# Minibinder design against a Chitinophagaceae response regulator receiver domain

The target was a response regulator receiver domain-containing protein from Chitinophagaceae.

Target sequence: MRSGPWHILLIDDDDVTNFLSREMLRLSVPDAVVVAMQNGREALDFLQNGLRGQDTLPDIILLDINMPVMDGWDFLEGFDKLKSSADPQILDAISIFMFTSSVYYEDMNKAKSFPSVRNIFSKPLDENRISEILESSSR

Starting binder sequence: MRRRRRMSEEEFFEFLDLLIEKIERLIDKAENSDNPEDFEKYRERILTYLGDFAILFYVYQERKKEEEQ

Here is the predicted structure of the unmutated complex.
């Protein structure tokens, strides 16, 4: 049984996409607490602050693959480093879902090397996808 | 209570204009680029924005329903 609202972290460099994803989440999961970040570095800093007790860690991360400077794969490498350097159980509960315009076999294979990644989906984030994400993340 | 309907239409068109502007910039970059990897990158971005159009219309329709409550 889940206690408290879902905490969802959106990581996408596009401000319009982030706005629309937040609106879809508001409509589908009105109780959710949603935080949006526009780059992977900012998101890693947010997670590090959460490990220090300064912010609430997310239950779910929705991660764009194609971002400038630090792409989604670079973020995952940084996330794995945070897991290795922190108390390991804290970040193990976070489920990561990647998003891209088209899902290719190469992306699916690459995602297998990142244990925290639950799935890769095609954009956009819609009502059906949100249902799948929440069902997959229920504990 | 009816003021929000006009304001919602303005928000809708503002985001619609932003999406169109983003696509226009990507087309311009594609026209000025010789690099094949750039074409694939721009294509992926354009596909993202096309999906965003669908979400924008859906969100707009759902906001109108909420306002009519």

All structures and effects described here were predicted rather than measured, and real binding may differ.

## 1. E44R, E62A

Binder E44 grazed target N66, S101 and Y104, and binder E62 rested on target L27. Modelled against the target, the variant showed no real change in affinity and was not kept. R44 hydrogen-bonded to target T100 and packed on Y104, while A62 still reached L27. Binder R63 gained a salt bridge with target E23 but sat near the like-charged R26, which may have offset it.

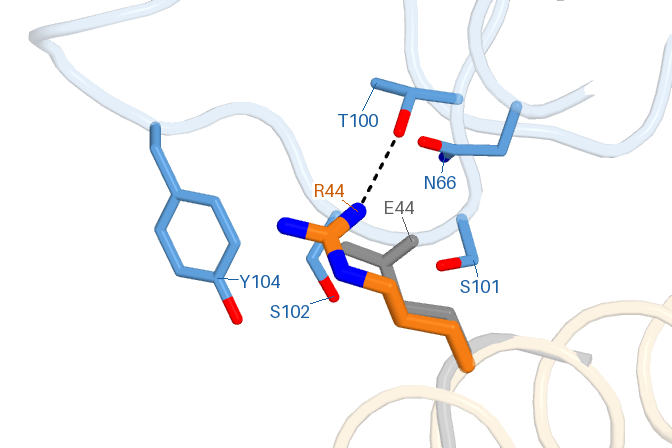
E44R near target T100, S101 and Y104, with the old side chain gray, the new one orange and target residues blue. These views use one predicted model apiece and draw its polar contacts as dashes; the discussion ignores those that don't recur across predictions.

## 2. F15Q, L18K, R45K

Binder F15 lay against target V16 and F19, L18 touched V16, and R45 formed a salt bridge with target D13. On this prediction, the swaps made binding little different, and they were dropped. Q15 kept only F19, K18 added a salt bridge with target D15, and K45 had no steady partner. One charge pair may simply have replaced another.

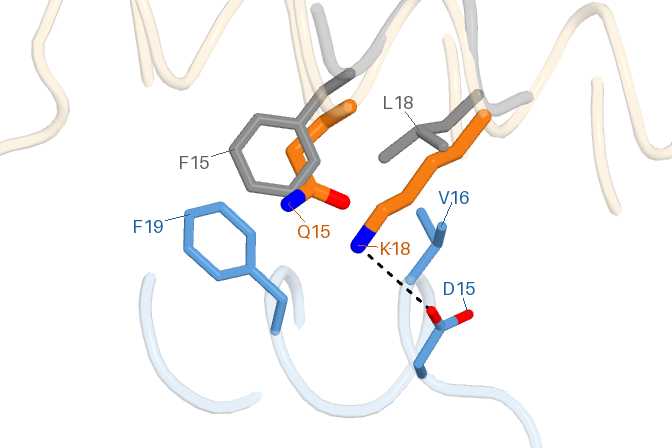
F15Q and L18K beside target D15, V16 and F19.

## 3. R45Q, F53I, R63Y

Binder R45 paired with target D13, while F53 and R63 had no steady target contact. The change seemed to help predicted binding, and this became the best design so far. Y63 hydrogen-bonded to target E23 and packed on L27, while Q45 and I53 stayed clear of the target. Tyrosine plausibly suited this mixed acidic and hydrophobic spot, though it was not tested alone. The gain came despite lost salt bridges at binder positions 22 and 45.

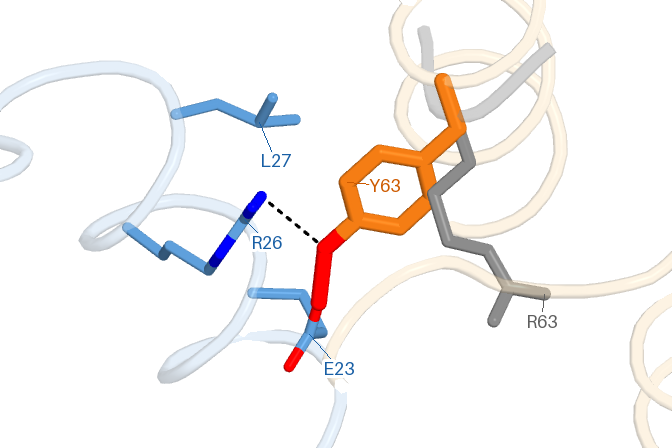
R63Y beside target E23, R26 and L27.

## 4. F15Y, L56V, V59D

Binder F15 touched target F19, L56 touched L20, and V59 sat against E23, M24 and L27. The mutant looked like a large step backward in the model and was discarded. It could not be placed reliably on the target, so its contacts were unknown. An aspartate facing target E23 and two hydrophobic side chains was a likely problem, although the other swaps could have contributed.

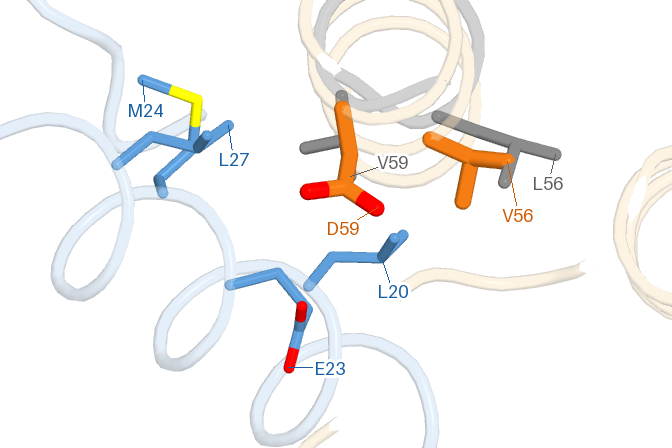
V59D and L56V laid onto the earlier design's pose, with target L20, E23, M24 and L27.

## 5. F15V, V59H

Binder F15 rested on target F19, and V59 on E23, M24 and L27. Predicted affinity after these swaps stood far below that of the best design so far, which was retained. Again, no dependable binding arrangement emerged. Histidine is bulkier and more polar than valine and may have fitted this site poorly, but its effect could not be separated from that of F15V.

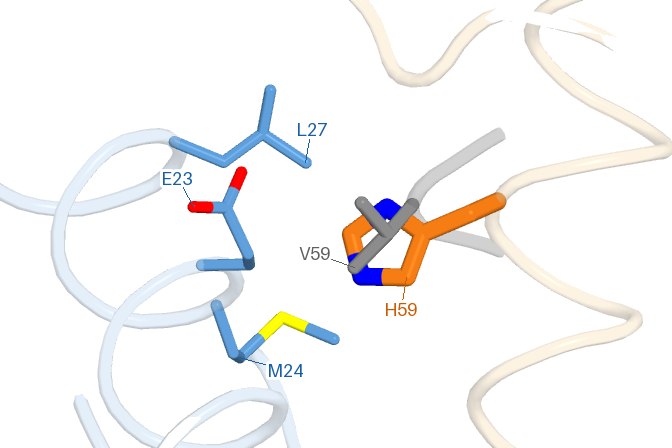
V59H with target E23, M24 and L27.

## 6. E40R, T48V, V59A

Binder E40 brushed target Y104, T48 lightly touched T17, S101 and K123, and V59 packed on E23, M24 and L27. The variant showed a loss in computed affinity and was set aside. R40 had no steady contact and V48 packed on target S101 and K123, but A59 only grazed L27. Alanine was probably too small to fill the space valine had occupied.

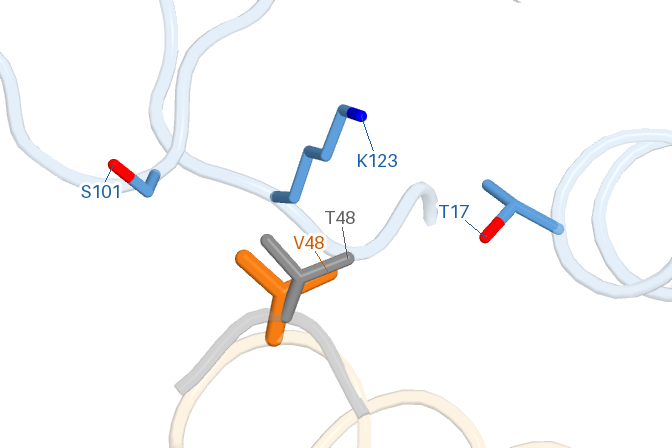
T48V among target T17, S101 and K123.

## 7. R5E, I55Y, E62Q

Binder R5 grazed target E23, I55 nestled among L20, M24, P124 and D126, and E62 touched L27. On this prediction, the swaps made binding much weaker, and none was kept. Y55 reached target S21 and hydrogen-bonded to the L125 backbone, Q62 moved to M24, and E5 had no steady contact. The binder shifted, losing its hydrogen bonds to target D14 and Y104. The ring at 55 may have been too large for the original fit.

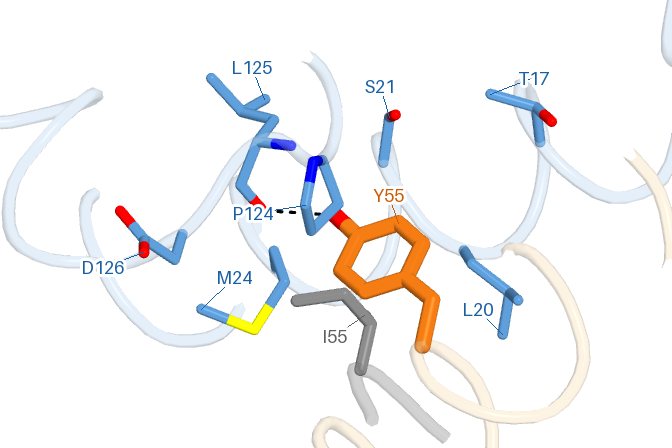
I55Y among target L20, S21, M24, P124 and L125.

## 8. F15L, K22V

Binder F15 packed on target F19, and K22 only skimmed V16. The change seemed to do little to predicted binding and was not adopted. L15 touched both target V16 and F19, while V22 had no steady contact. An aromatic ring appeared unnecessary at binder position 15, consistent with the design carrying glutamine there.

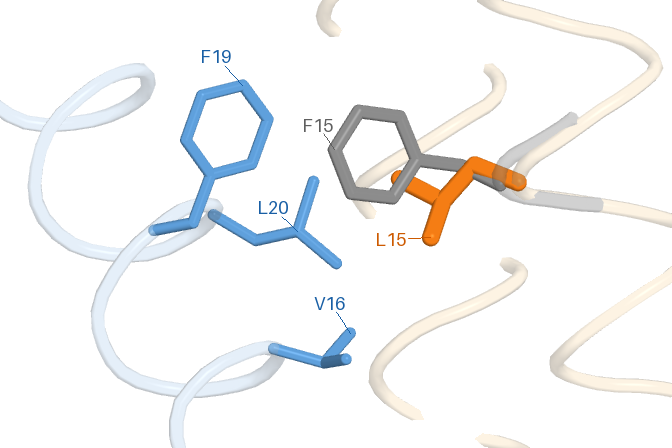
F15L beside target V16, F19 and L20.

## 9. L19F, G51P, Y63L

Binder L19 rested on target V16, G51 grazed P124, and Y63 engaged E23 and L27. In the model, the mutant looked like a step backward, so it was dropped. Binder F19 kept target V16 and P51 packed on P124, but L63 lost both partners. The binder also shifted and lost its hydrogen bonds to target T17 and Y104. Removing the tyrosine could have been costly, as could putting proline inside the second helix.

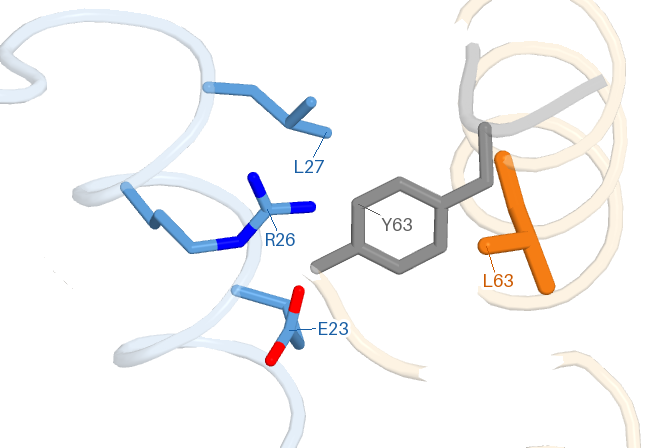
Y63L beside target E23, R26 and L27.

## 10. E44R, Y49W, I55A

Binder E44 and Y49 hydrogen-bonded to target Y104 and D14 respectively, and I55 packed among L20, M24, P124 and D126. Predicted affinity fell far below that of the best design so far, and the swaps were discarded. R44 packed on target Y104 and made a backbone hydrogen bond with S101, but W49 and A55 kept only faint contacts. Since E44R had been tolerated in design 1, the lost tyrosine hydroxyl and the unfilled space at 55 were likelier causes.

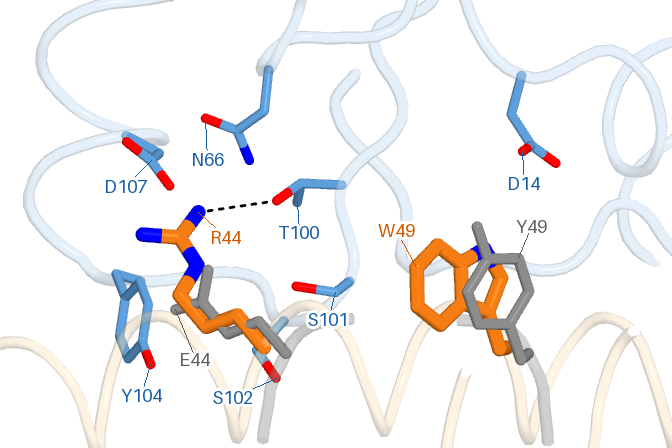
E44R and Y49W with target D14, S101 and Y104.

## 11. R5P, L19Y

Binder R5 lightly touched target E23, and L19 packed on V16. Modelled against the target, the variant showed a large loss in affinity and was not kept. P5 had no steady contact, while Y19 reached target V16 and L20. Binder Y49 lost its hydrogen bond to target D14, and D52 lost its packing on T17 and L20. As in design 9, a ring at 19 may have crowded the neighboring contacts.

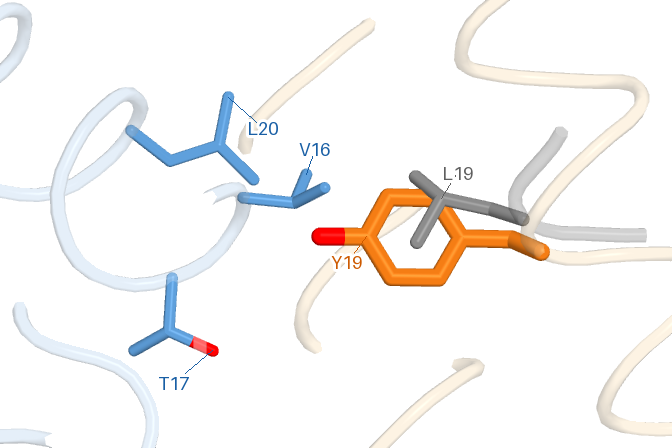
L19Y beside target V16, T17 and L20.

## 12. T48D, Y58L

Binder T48 brushed target T17, S101 and K123, while Y58 packed on M24 and hydrogen-bonded to E127. On this prediction, the swaps made binding much weaker, so both were dropped. D48 formed a salt bridge with target K123, but L58 had no steady contact. The new charge pair apparently did not make up for the missing ring, and aspartate, a poor helix former, may have had its own cost.

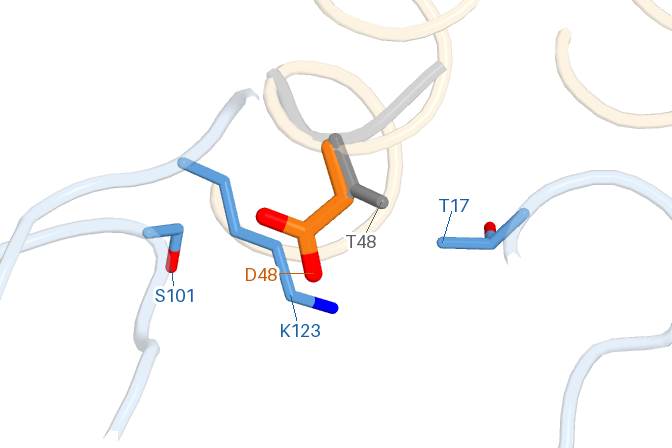
T48D among target T17, S101 and K123.

## 13. R5H, F15I, D52Y

Binder R5 grazed target E23 and F15 touched F19. Binder D52 hydrogen-bonded to target T17 and packed on T17 and L20, close to the acidic D14. The change seemed to help predicted binding, making this the best design so far. Y52 spanned target T17, L20, K123 and P124, I15 kept F19, and H5 had no steady contact. Binder K22 regained its salt bridge with target D14. Trading charge repulsion for broad packing at 52 was the likeliest benefit, though no design isolated it.

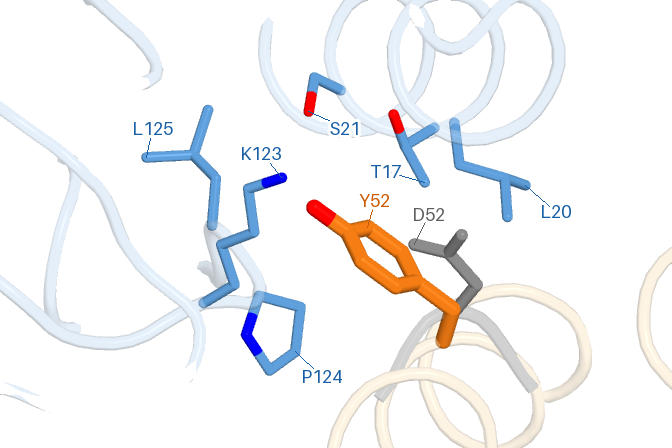
D52Y among target T17, L20, K123 and P124.

## 14. M7I, K22I, V59E

Binder M7 touched target F19, K22 paired with D14 and packed on V16, and V59 contacted E23, M24 and L27. The mutant looked like a large step backward in the model and was discarded. No reliable placement on the target was found. The swaps removed a salt-bridging lysine and introduced an acid where valine had faced target E23, and either could have hurt.

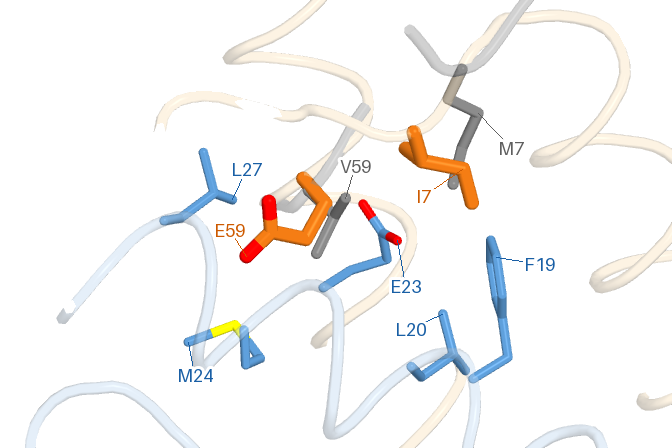
V59E and M7I laid onto the earlier design's pose, with target F19, E23, M24 and L27.

## 15. P36S, E44D

Binder P36 had no steady target contact, while E44 packed on target S102 and Y104 and hydrogen-bonded to Y104. Predicted affinity stood about level with that of the best design so far, which stayed in place. S36 remained clear of the target, and D44 hydrogen-bonded to both S102 and Y104. This polar target loop seemed to accept either length of acid.

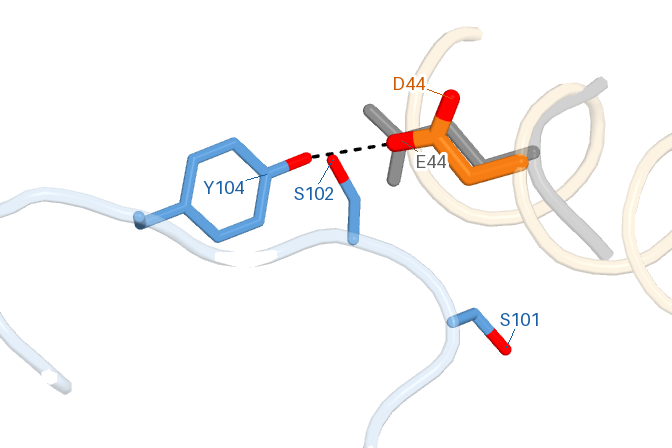
E44D beside target S101, S102 and Y104.

## 16. Y58W, E66L

Binder Y58 packed on target M24 and hydrogen-bonded to E127, and E66 grazed L27. The variant showed a gain in computed affinity and became the best design so far. W58 lay across target M24, L27 and E127, while L66 still only grazed L27. Binder I15 gained contact with target L20, and V59 lost M24. The larger ring's coverage probably outweighed the lost hydrogen bond, although E66L may have contributed.

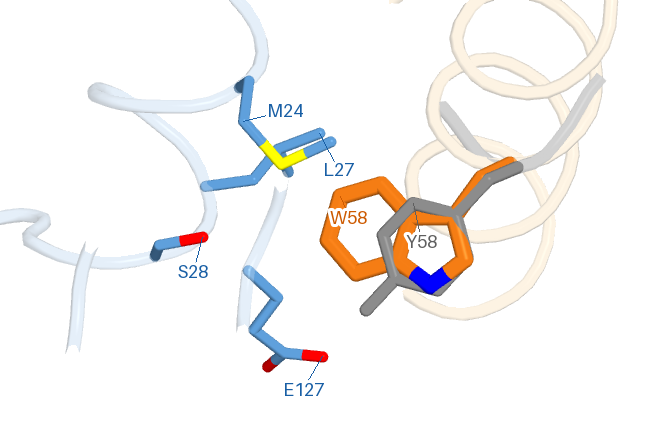
Y58W beside target M24, L27, S28 and E127.

## 17. I27E, E44D, G51A

Binder I27 had no steady target contact, E44 engaged target S102 and Y104, and G51 skimmed P124. On this prediction, the swaps left binding much the same, and they were not adopted. Binder E27 stayed off the interface, D44 again hydrogen-bonded to target S102 and Y104, and A51 packed on P124. Binder K22 added a salt bridge with target D15. The contacts did not explain the absence of a gain.

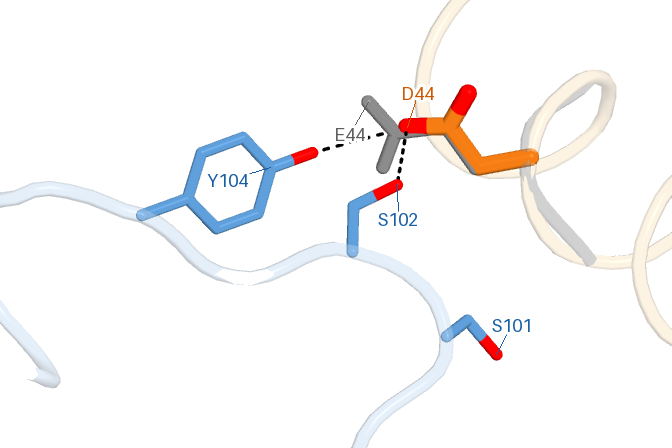
E44D with target S101, S102 and Y104.

## 18. T48W, W58M, Y63W

Binder T48 hydrogen-bonded to target S101 and packed on K123, W58 covered M24, L27 and E127, and Y63 engaged E23 and L27. The change seemed to hurt predicted binding badly and was dropped. W48 packed on target T17, S101 and K123 without the hydrogen bond, M58 kept only M24, and W63 retained both partners. As in design 12, losing the ring at 58 was a likely cause, but both designs also replaced T48.

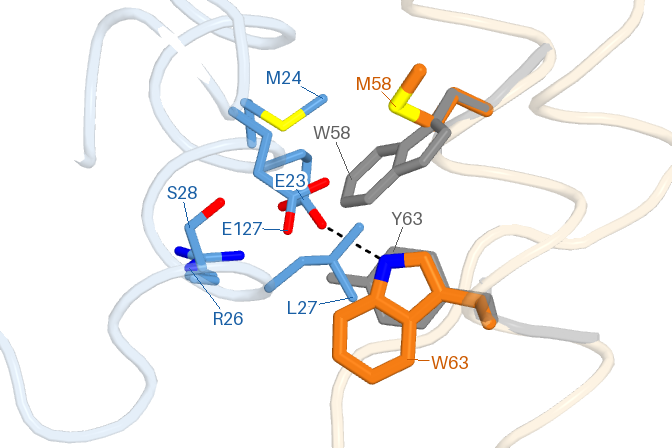
Y63W and W58M with target E23, M24, L27 and E127.

## The final design and what the target favored

Design 16 was the best overall, with a confidently modelled interface and predicted binding far better than at the start. It carried R5H, F15I, R45Q, D52Y, F53I, Y58W, R63Y and E66L.

Final binder sequence: MRRRHRMSEEEFFEILDLLIEKIERLIDKAENSDNPEDFEKYREQILTYLGYIAILFWVYQEYKKLEEQ

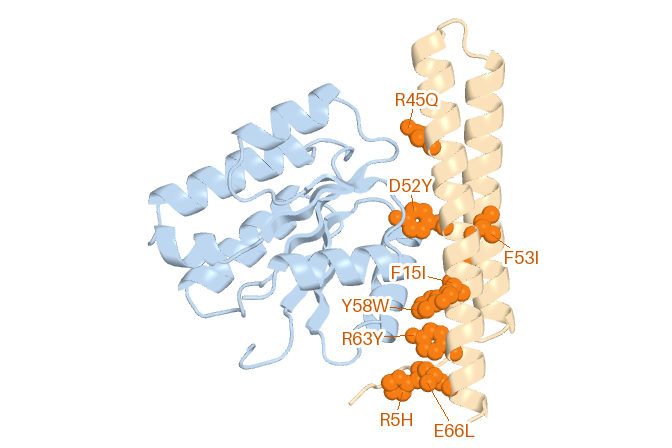
The final complex, with the target pale blue, the binder pale orange and side chains that differ from the start as orange spheres.

The predictions favored a binder whose second helix covered target L20, M24, L27 and P124. Aromatic side chains suited binder positions 52, 58 and 63: tyrosine across target T17, L20, K123 and P124, tryptophan over M24, L27 and E127, and tyrosine against E23 and L27. Between them, binder I55, L56 and V59 supplied compact hydrophobic packing. On the first helix, binder I15 and L19 covered target F19 and V16, with position 15 the more tolerant.

The favored polar contacts ran from binder Y49 and K22 to target D14, from T48 to S101, and from an acid at 44 to Y104. Extra salt bridges and hydrogen bonds did not reliably raise predicted affinity.

Because swaps always came in groups, the warnings were inferences. The predictions argued against an acid at binder position 52 near target D14, charged, polar or smaller residues at 59, a ring or alanine at 55, rings at 19, proline at 51, and giving up the aromatic side chain at 58.